# Editing a nanobody against sarcosine/dimethylglycine N-methyltransferase

The target is a bacterial sarcosine/dimethylglycine N-methyltransferase.

Target sequence: MDKEYHSGRKTKKSLIYRLNRRTKEAIDSIEKHFSGSPSLILDLGAADGLMPGMIKNMYPSALCIGVESSKELIETNTDRRITLLHGNANNLTMDSNTVDIVLAAAVIEHMPDPEKFLREAKRALKPHGLIILTSPVPFREKAATMVGHLRDEQHCNEIIYLLISF

Starting nanobody, numbered sequentially along the chain: EVQLVESGGGLVQAGGSLRLSCAASGSVSDVQVMGWYRQAPGKQRVVVASIQTDGSTKYSNSVKGRFTISRDNAKNTVYLQMNSLKPEDTAVYYCWLIPGSFKLYWGQGTQVTVSS

Structure prediction before any mutation:
Amino acid sequence: MDKEYHSGRKTKKSLIYRLNRRTKEAIDSIEKHFSGSPSLILDLGAADGLMPGMIKNMYPSALCIGVESSKELIETNTDRRITLLHGNANNLTMDSNTVDIVLAAAVIEHMPDPEKFLREAKRALKPHGLIILTSPVPFREKAATMVGHLRDEQHCNEIIYLLISF
Amino acid sequence: EVQLVESGGGLVQAGGSLRLSCAASGSVSDVQVMGWYRQAPGKQRVVVASIQTDGSTKYSNSVKGRFTISRDNAKNTVYLQMNSLKPEDTAVYYCWLIPGSFKLYWGQGTQVTVSS
């Protein structure tokens, strides 16, 4: 993802509005469904870190870690409270039972096996942890089906798929 | 099991300096980032500083210019040099570590007390 696109998110009114809406929905979901204070919030596909920075404002005691494949985007981040790690969200190996909240905003449509990704993210969650997921409009039906399948198979509600209309 | 052991805390006069150390014991590989949090009396834990394997660092605004974080990758050890200490820096300082598996490890904490 190039610098022009993410700079546009910071300066273009409609892109900033969408980012703020997505982030508010994620925070509302955390407030509604997560008990206590999160210790580790992991943003997969964090870009320049704007979303995890806004989440850090609400949860100052949480470690907010972003994973991003573009070194150029990582270098544009100025938020000293968060950590952006260079990596590929498709190839992360996570220990079981380690993350309180996984954010996966507009990332699963780029994955070769999104259901496998969601299973690994779920396995990495601590008890009562959450996966907060968004996707673009063309991917919504597929995302909703995958989430429904995983909820039925595992009898759980840890995956929150955000439907955001603009 | 990884254990993080902090050392170097203590009592110091305002304007003074302390150096904290935190060493990871046990089998930990692929350490991505190490850092420090602190918890002042009656407050939540907050970020102080972090350092990645490539040496890139971040500092909270309250400590930037006064504190320096460093690491020894061969020993999986992180340091915090704290200069120009203020009473507001009084806290328990916890080190933390995240490897590539994203398992978060915390130390037990070391007390830093800055008297006026």

Nothing here is measured in an experiment: all structures and binding effects are computational predictions.

## CDR2 and the loop around the target's Arg80

What happens when K58E reverses a charge in the binder's CDR2? The variant is predicted to bind worse, so the starting design remains the baseline, the best design so far. Lys58 hydrogen-bonds to the target's Asn77 and to the backbone of Asp79 and Ile82, while resting against Arg80. Glu58 only leans on the target's Arg81, and the binder shifts, losing the bond from its Gln52 to the backbone of the target's Leu84. This loop probably needs a hydrogen-bond donor, which glutamate cannot supply.

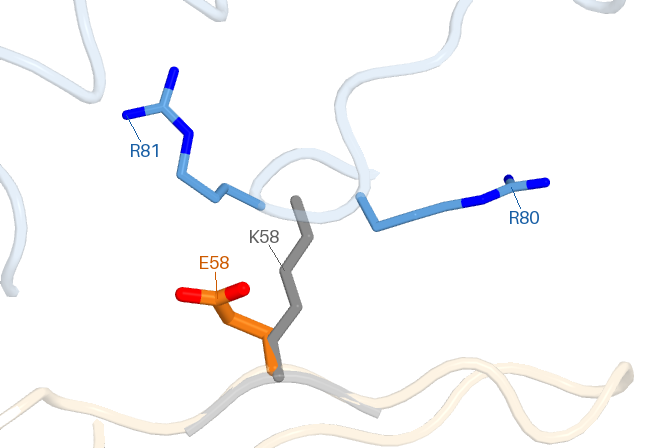
K58E beside Arg80 and Arg81, with the old binder laid onto the new pose, the old side chain gray, the new one orange and target residues blue. Each close-up shows one of several predicted models, with close polar atoms joined by dashes; the text goes by what most predictions agree on, which may be fewer bonds.

## CDR3, the hydrophobic strands and the target's Asp95

Does L104I, which only moves a branch in a CDR3 side chain, make a difference? Predicted binding becomes far worse. Leu104 lies against the target's Ser39, Leu40 and Leu63, whereas with isoleucine the binder cannot be placed reliably. Both residues are hydrophobic and equal in size, so shape is the likely cause.

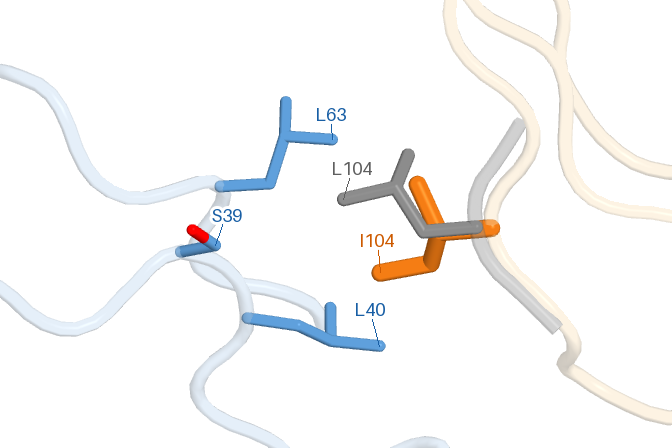
L104I laid onto the earlier pose, near the target's Ser39, Leu40 and Leu63.

What about two conservative CDR3 edits together, I98L+S101T? This variant is predicted to bind better and becomes the baseline. Leu98 touches the target's Ile65, as isoleucine does. Thr101 keeps serine's hold on the target's Asp95: a bond between the backbones, another hydrogen bond and close packing. The fit may be subtly improved, but the unchanged contacts do not explain the gain, and neither edit can be credited alone.

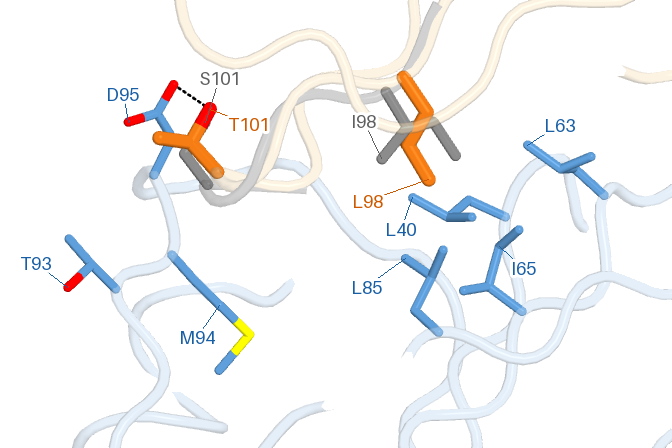
I98L+S101T among target residues including Ile65, Met94 and Asp95.

How does the binder respond to F102T, a small polar residue in place of a CDR3 ring? It is predicted to bind far worse. Phe102 nestles among the target's Leu42, Val67, Leu92 and Met94, and its backbone bonds to Thr98. With threonine, no dependable arrangement of the complex emerges. It is probably too small and polar to fill this hydrophobic hollow between strands and loop.

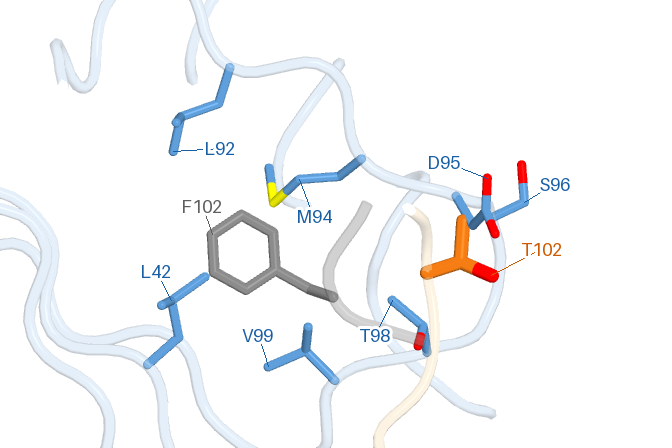
F102T laid onto the earlier pose, with target residues including Leu42, Leu92, Met94 and Thr98.

What does T101E do one position earlier? The prediction is for far worse binding. Thr101 hydrogen-bonds to the target's Asp95, while the glutamate variant has no trustworthy pose. A long, negatively charged side chain beside an aspartate plausibly brings both repulsion and crowding, and it removes the hydroxyl as well.

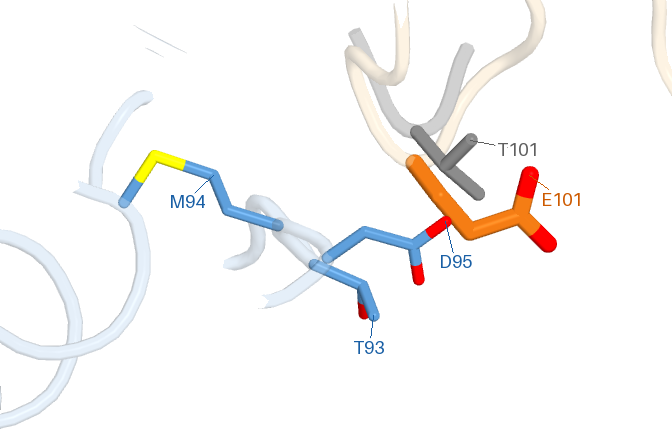
T101E beside the target's Thr93, Met94 and Asp95.

And F102L, which removes the ring but keeps the position hydrophobic? This too is predicted to bind far worse. Where phenylalanine sits among the target's Leu42, Val67, Leu92 and Met94, leucine leaves the binder's placement uncertain. Hydrophobic character alone seems insufficient, and the size or flat face of the ring may be what counts.

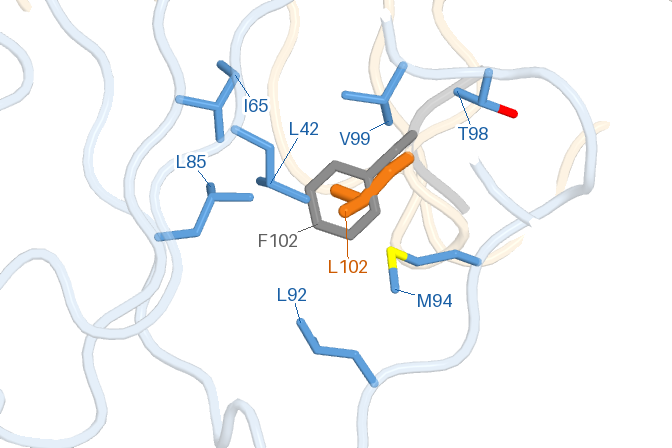
F102L with target residues including Leu42, Leu85, Leu92 and Met94.

What follows from L98Q, which puts an amide into CDR3? Modelled binding is far worse. Leu98 meets the target's Ile65 on a strand, and the glutamine variant gives no convincing complex. An amide pressed against hydrocarbon gives up its bonds to water for little return, which could explain why isoleucine and leucine both suit this position better.

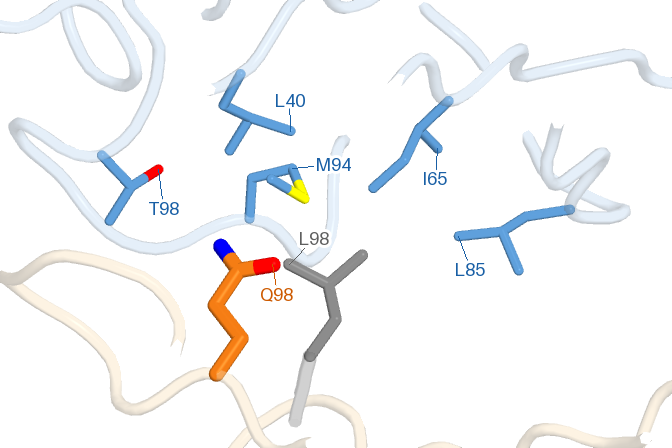
L98Q near target residues including Leu40, Ile65 and Leu85.

## CDR1, CDR2 and the target's Leu84 and Leu85

How does Q32Y, an aromatic ring in CDR1, fare? The variant is predicted to bind far worse. Tyr32 rests on the target's Leu85 just as Gln32 does, but elsewhere the backbone of the binder's Phe102 loses its hydrogen bond to the target's Thr98. The bulkier residue may nudge CDR3, although the contacts hardly account for so large a drop.

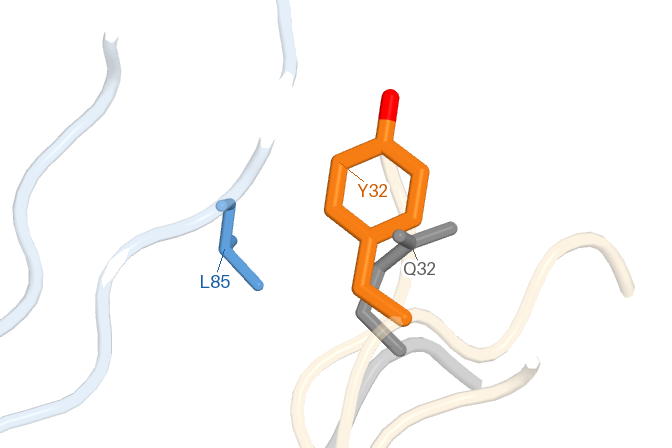
Q32Y beside the target's Leu85.

What if a CDR2 edit accompanies leucine at 102, in Q52T+F102L? The pair is expected to bind far worse. In the baseline, Gln52 bonds to the backbone of the target's Leu84 and Phe102 occupies its hollow, while the variant cannot be positioned with any assurance. Since F102L alone already does this, we learn little about Thr52.

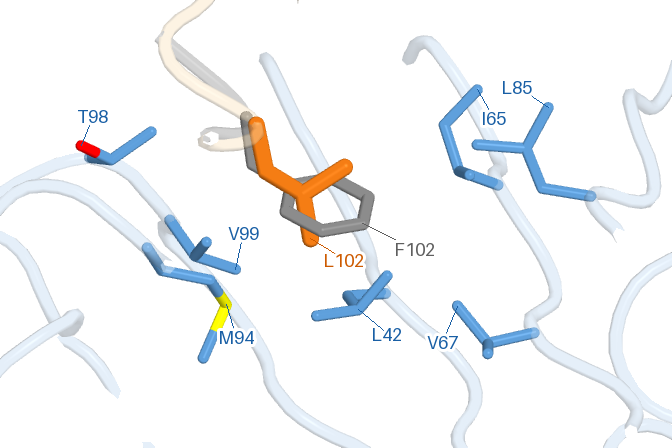
The F102L edit of this pair, with target residues including Leu42, Val67 and Met94.

## The target's loops at Asp95 and Arg80

What comes of F102R, which offers a large, flat-tipped, charged side chain? Binding is again predicted to be far worse. Phenylalanine's contacts with the target's Leu42, Val67, Leu92 and Met94 give way to an unsettled complex, and burying a charge among such residues is usually costly. With threonine, leucine and arginine all falling short, the hollow appears to need bulk and hydrophobicity together.

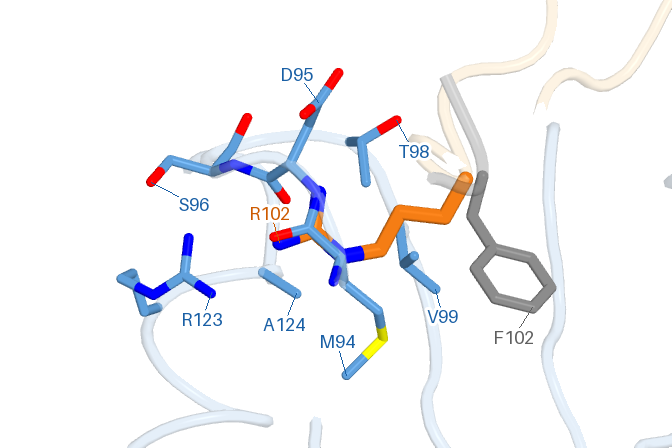
F102R laid onto the earlier pose, with target residues including Met94, Asp95, Thr98 and Arg123.

How does the shorter acid behave at position 101, in T101D? It is predicted to bind worse than the baseline. Asp101 retains the backbone bond and the packing with the target's Asp95, but threonine's other hydrogen bond is replaced by two negative charges close together, a likely source of the penalty. The binder's Lys64 also loses touch with the target's Arg80.

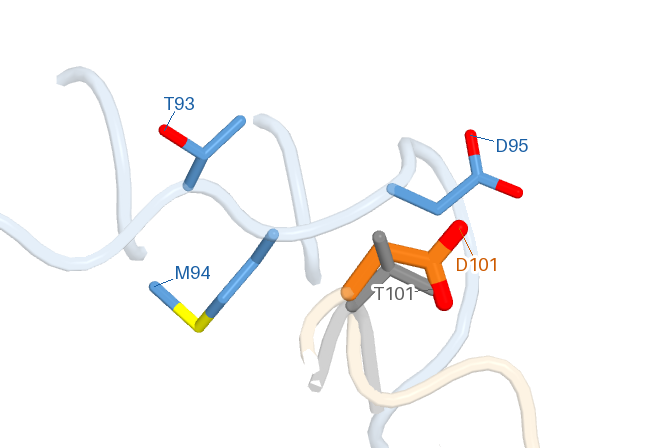
T101D beside the target's Thr93, Met94 and Asp95.

And T101V, which keeps threonine's shape and trades its hydroxyl for a methyl group? Here predicted binding is far worse. Val101 still sits against the target's Asp95 and keeps the backbone bond, so only the side-chain hydrogen bond disappears. That suggests the hydroxyl shared by serine and threonine matters in this baseline. The contacts do not say why valine costs more than aspartate, though the site may prefer short, polar residues.

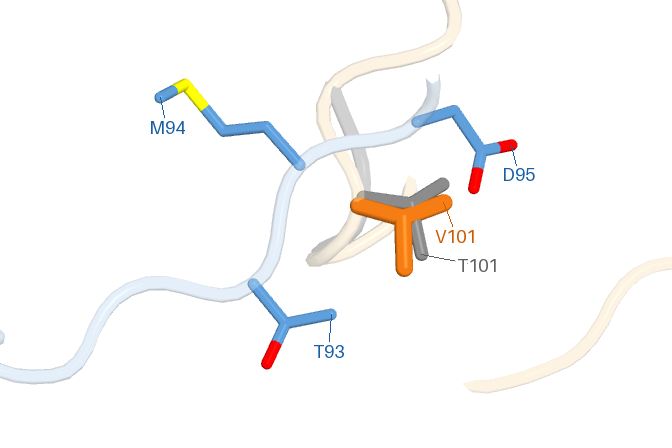
T101V beside the target's Thr93, Met94 and Asp95.

What do neighbouring CDR2 edits, K58Q+Y59E, bring? Together they are predicted to make binding far worse. Gln58 exchanges lysine's bonds to the target's Asn77, Asp79 and Ile82 for bonds to Thr83 and the backbone of Arg81. Tyr59 only grazes the target's Arg80, and Glu59 finds no lasting partner. The binder shifts, and its framework Tyr37 loses contacts with the target's Lys56, Ser61 and Ala62. The edits cannot be separated, but both variants lacking Lys58 move, hinting that it anchors the pose.

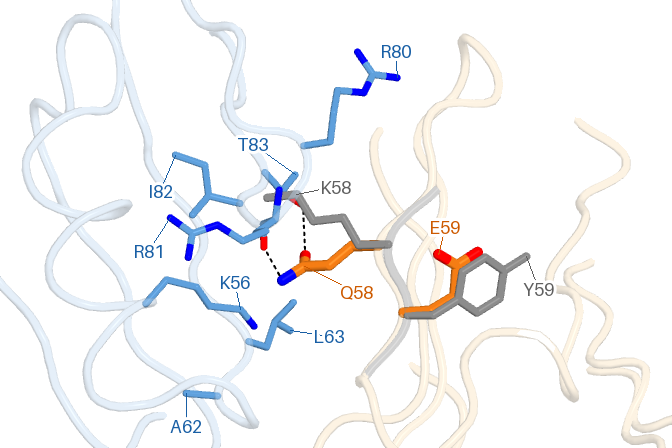
K58Q+Y59E, with the old binder laid onto the new pose and target residues including Arg80, Arg81, Ile82 and Thr83.

Where does Y59S+T101E, spanning CDR2 and CDR3, lead? It leads to far worse predicted binding. Ser59, like tyrosine, merely brushes the target's Arg80. Glu101 holds the backbone bond to the target's Asp95 but loses threonine's other hydrogen bond and its packing. T101E is damaging enough alone to account for this, so the effect of Ser59 stays unknown.

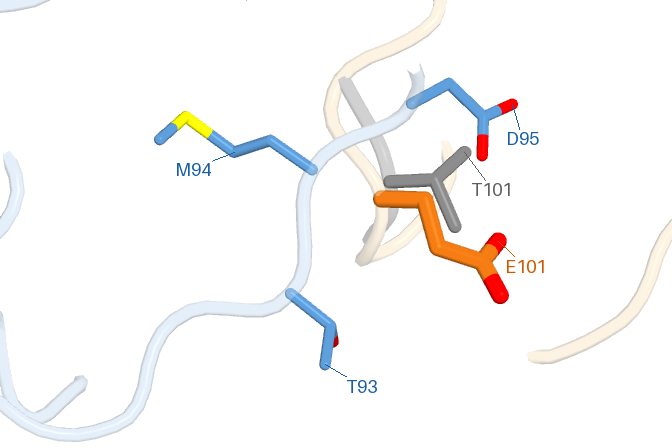
The T101E edit of this pair, beside the target's Thr93, Met94 and Asp95.

## Either side of the binder's Thr101 and Phe102

Does it matter which positive residue CDR3 carries, as in K103R? The arginine variant is predicted to bind better and is carried forward as the baseline. Lys103 scarcely reaches the target's Asp95 and Thr98. Arg103 forms a salt bridge with Asp95, bonds to the backbone of Ser96 and lies against Thr98, probably because its broad guanidinium group can engage several partners at once. This apparently outweighs losing Thr101's side-chain bond to the target's Asp95 and Phe102's backbone bond to the target's Thr98.

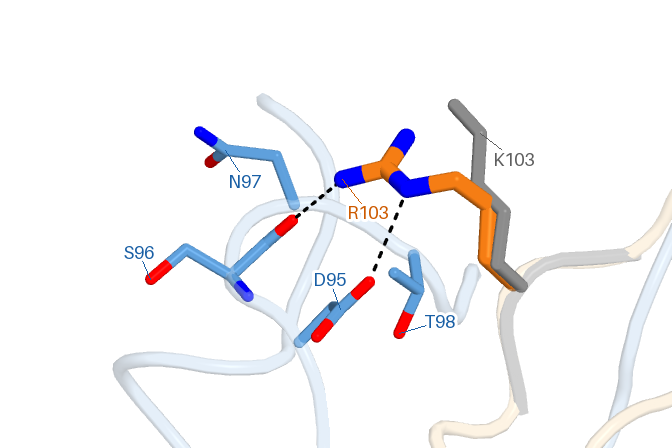
K103R with the target's Asp95, Ser96, Asn97 and Thr98.

What happens when G100K gives a CDR3 glycine a long, charged side chain? Predicted binding is better, and the edit joins the baseline. Glycine and lysine alike only skim the target's Thr93. Elsewhere, the binder's Gln44 gains contact with the target's Pro60, and its Phe102 loses contact with the target's Val67. These changes offer no clear explanation. A less flexible loop, or attraction toward the target's Asp95, is only a possibility.

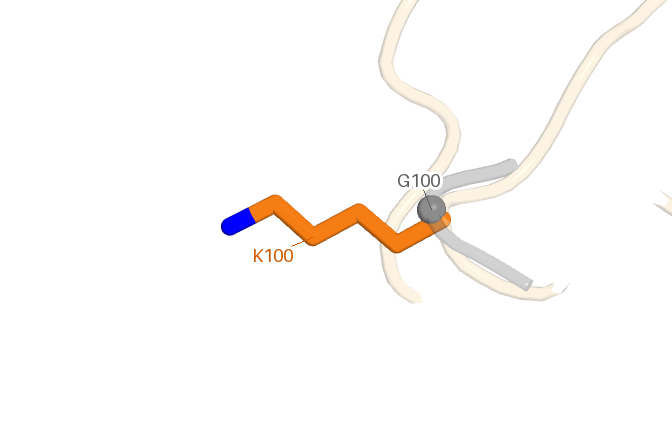
G100K, with no target residue near enough to be drawn.

And what of L104P, which closes a ring onto the CDR3 backbone? The variant is predicted to bind about as well as the baseline, and the edit is not kept. Pro104 touches the target's Leu40 and Leu63 just as leucine does. Other contacts are traded: for example, Phe102 regains the target's Val67 and Thr98, while Trp106 loses its bond to the target's Ser39. The contacts leave open why proline is tolerated when isoleucine is not, and the two edits are made on different baselines.

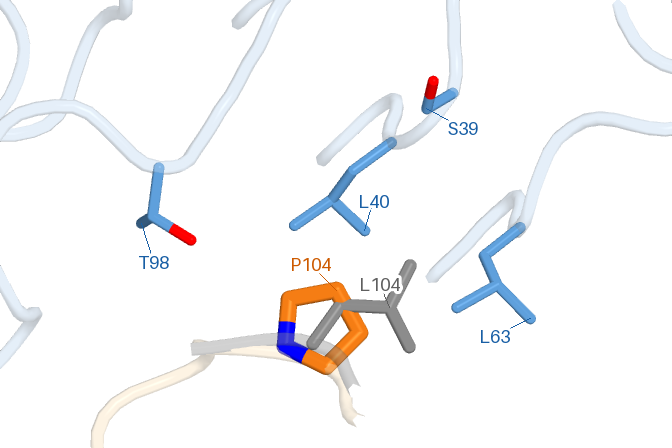
L104P with the target's Ser39, Leu40, Leu63 and Thr98.

## The whole interface

The best design carries I98L+G100K+S101T+K103R. It is predicted to bind far better than the starting nanobody, and its interface is modelled with confidence.

Final sequence: EVQLVESGGGLVQAGGSLRLSCAASGSVSDVQVMGWYRQAPGKQRVVVASIQTDGSTKYSNSVKGRFTISRDNAKNTVYLQMNSLKPEDTAVYYCWLLPKTFRLYWGQGTQVTVSS

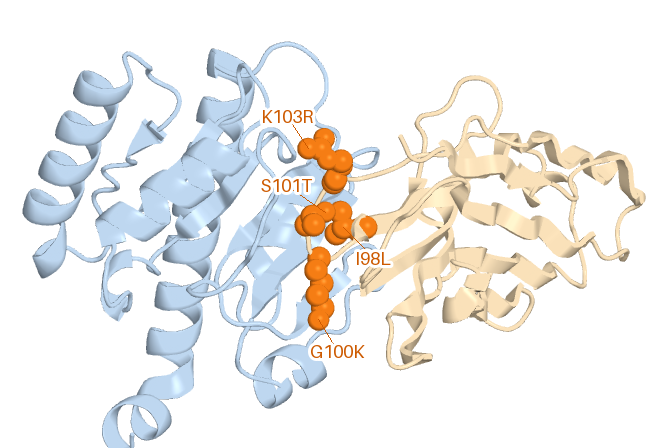
The final complex, with the target pale blue, the binder pale orange and the side chains that differ from the start as orange spheres.

So what does this target want from a binder? The predictions favor a CDR3 that lays hydrophobic side chains across the target's strands: phenylalanine at 102, leucine at 98, and leucine or proline at 104. Facing the target's Asp95 loop, they favor a small hydroxyl-bearing residue at 101 and arginine at 103, with lysine at 100 helping for reasons that remain unclear. In CDR2, they favor Lys58 as a hydrogen-bond donor to the loop around the target's Arg80. The binder's Val33, Tyr37, Gln52 and Trp96 also make contacts in both the starting and final designs, though no variant tests them individually.

The predictions disfavor glutamate at 58, acids or valine at 101, glutamine at 98, tyrosine at 32, isoleucine at 104 and every replacement tried for Phe102.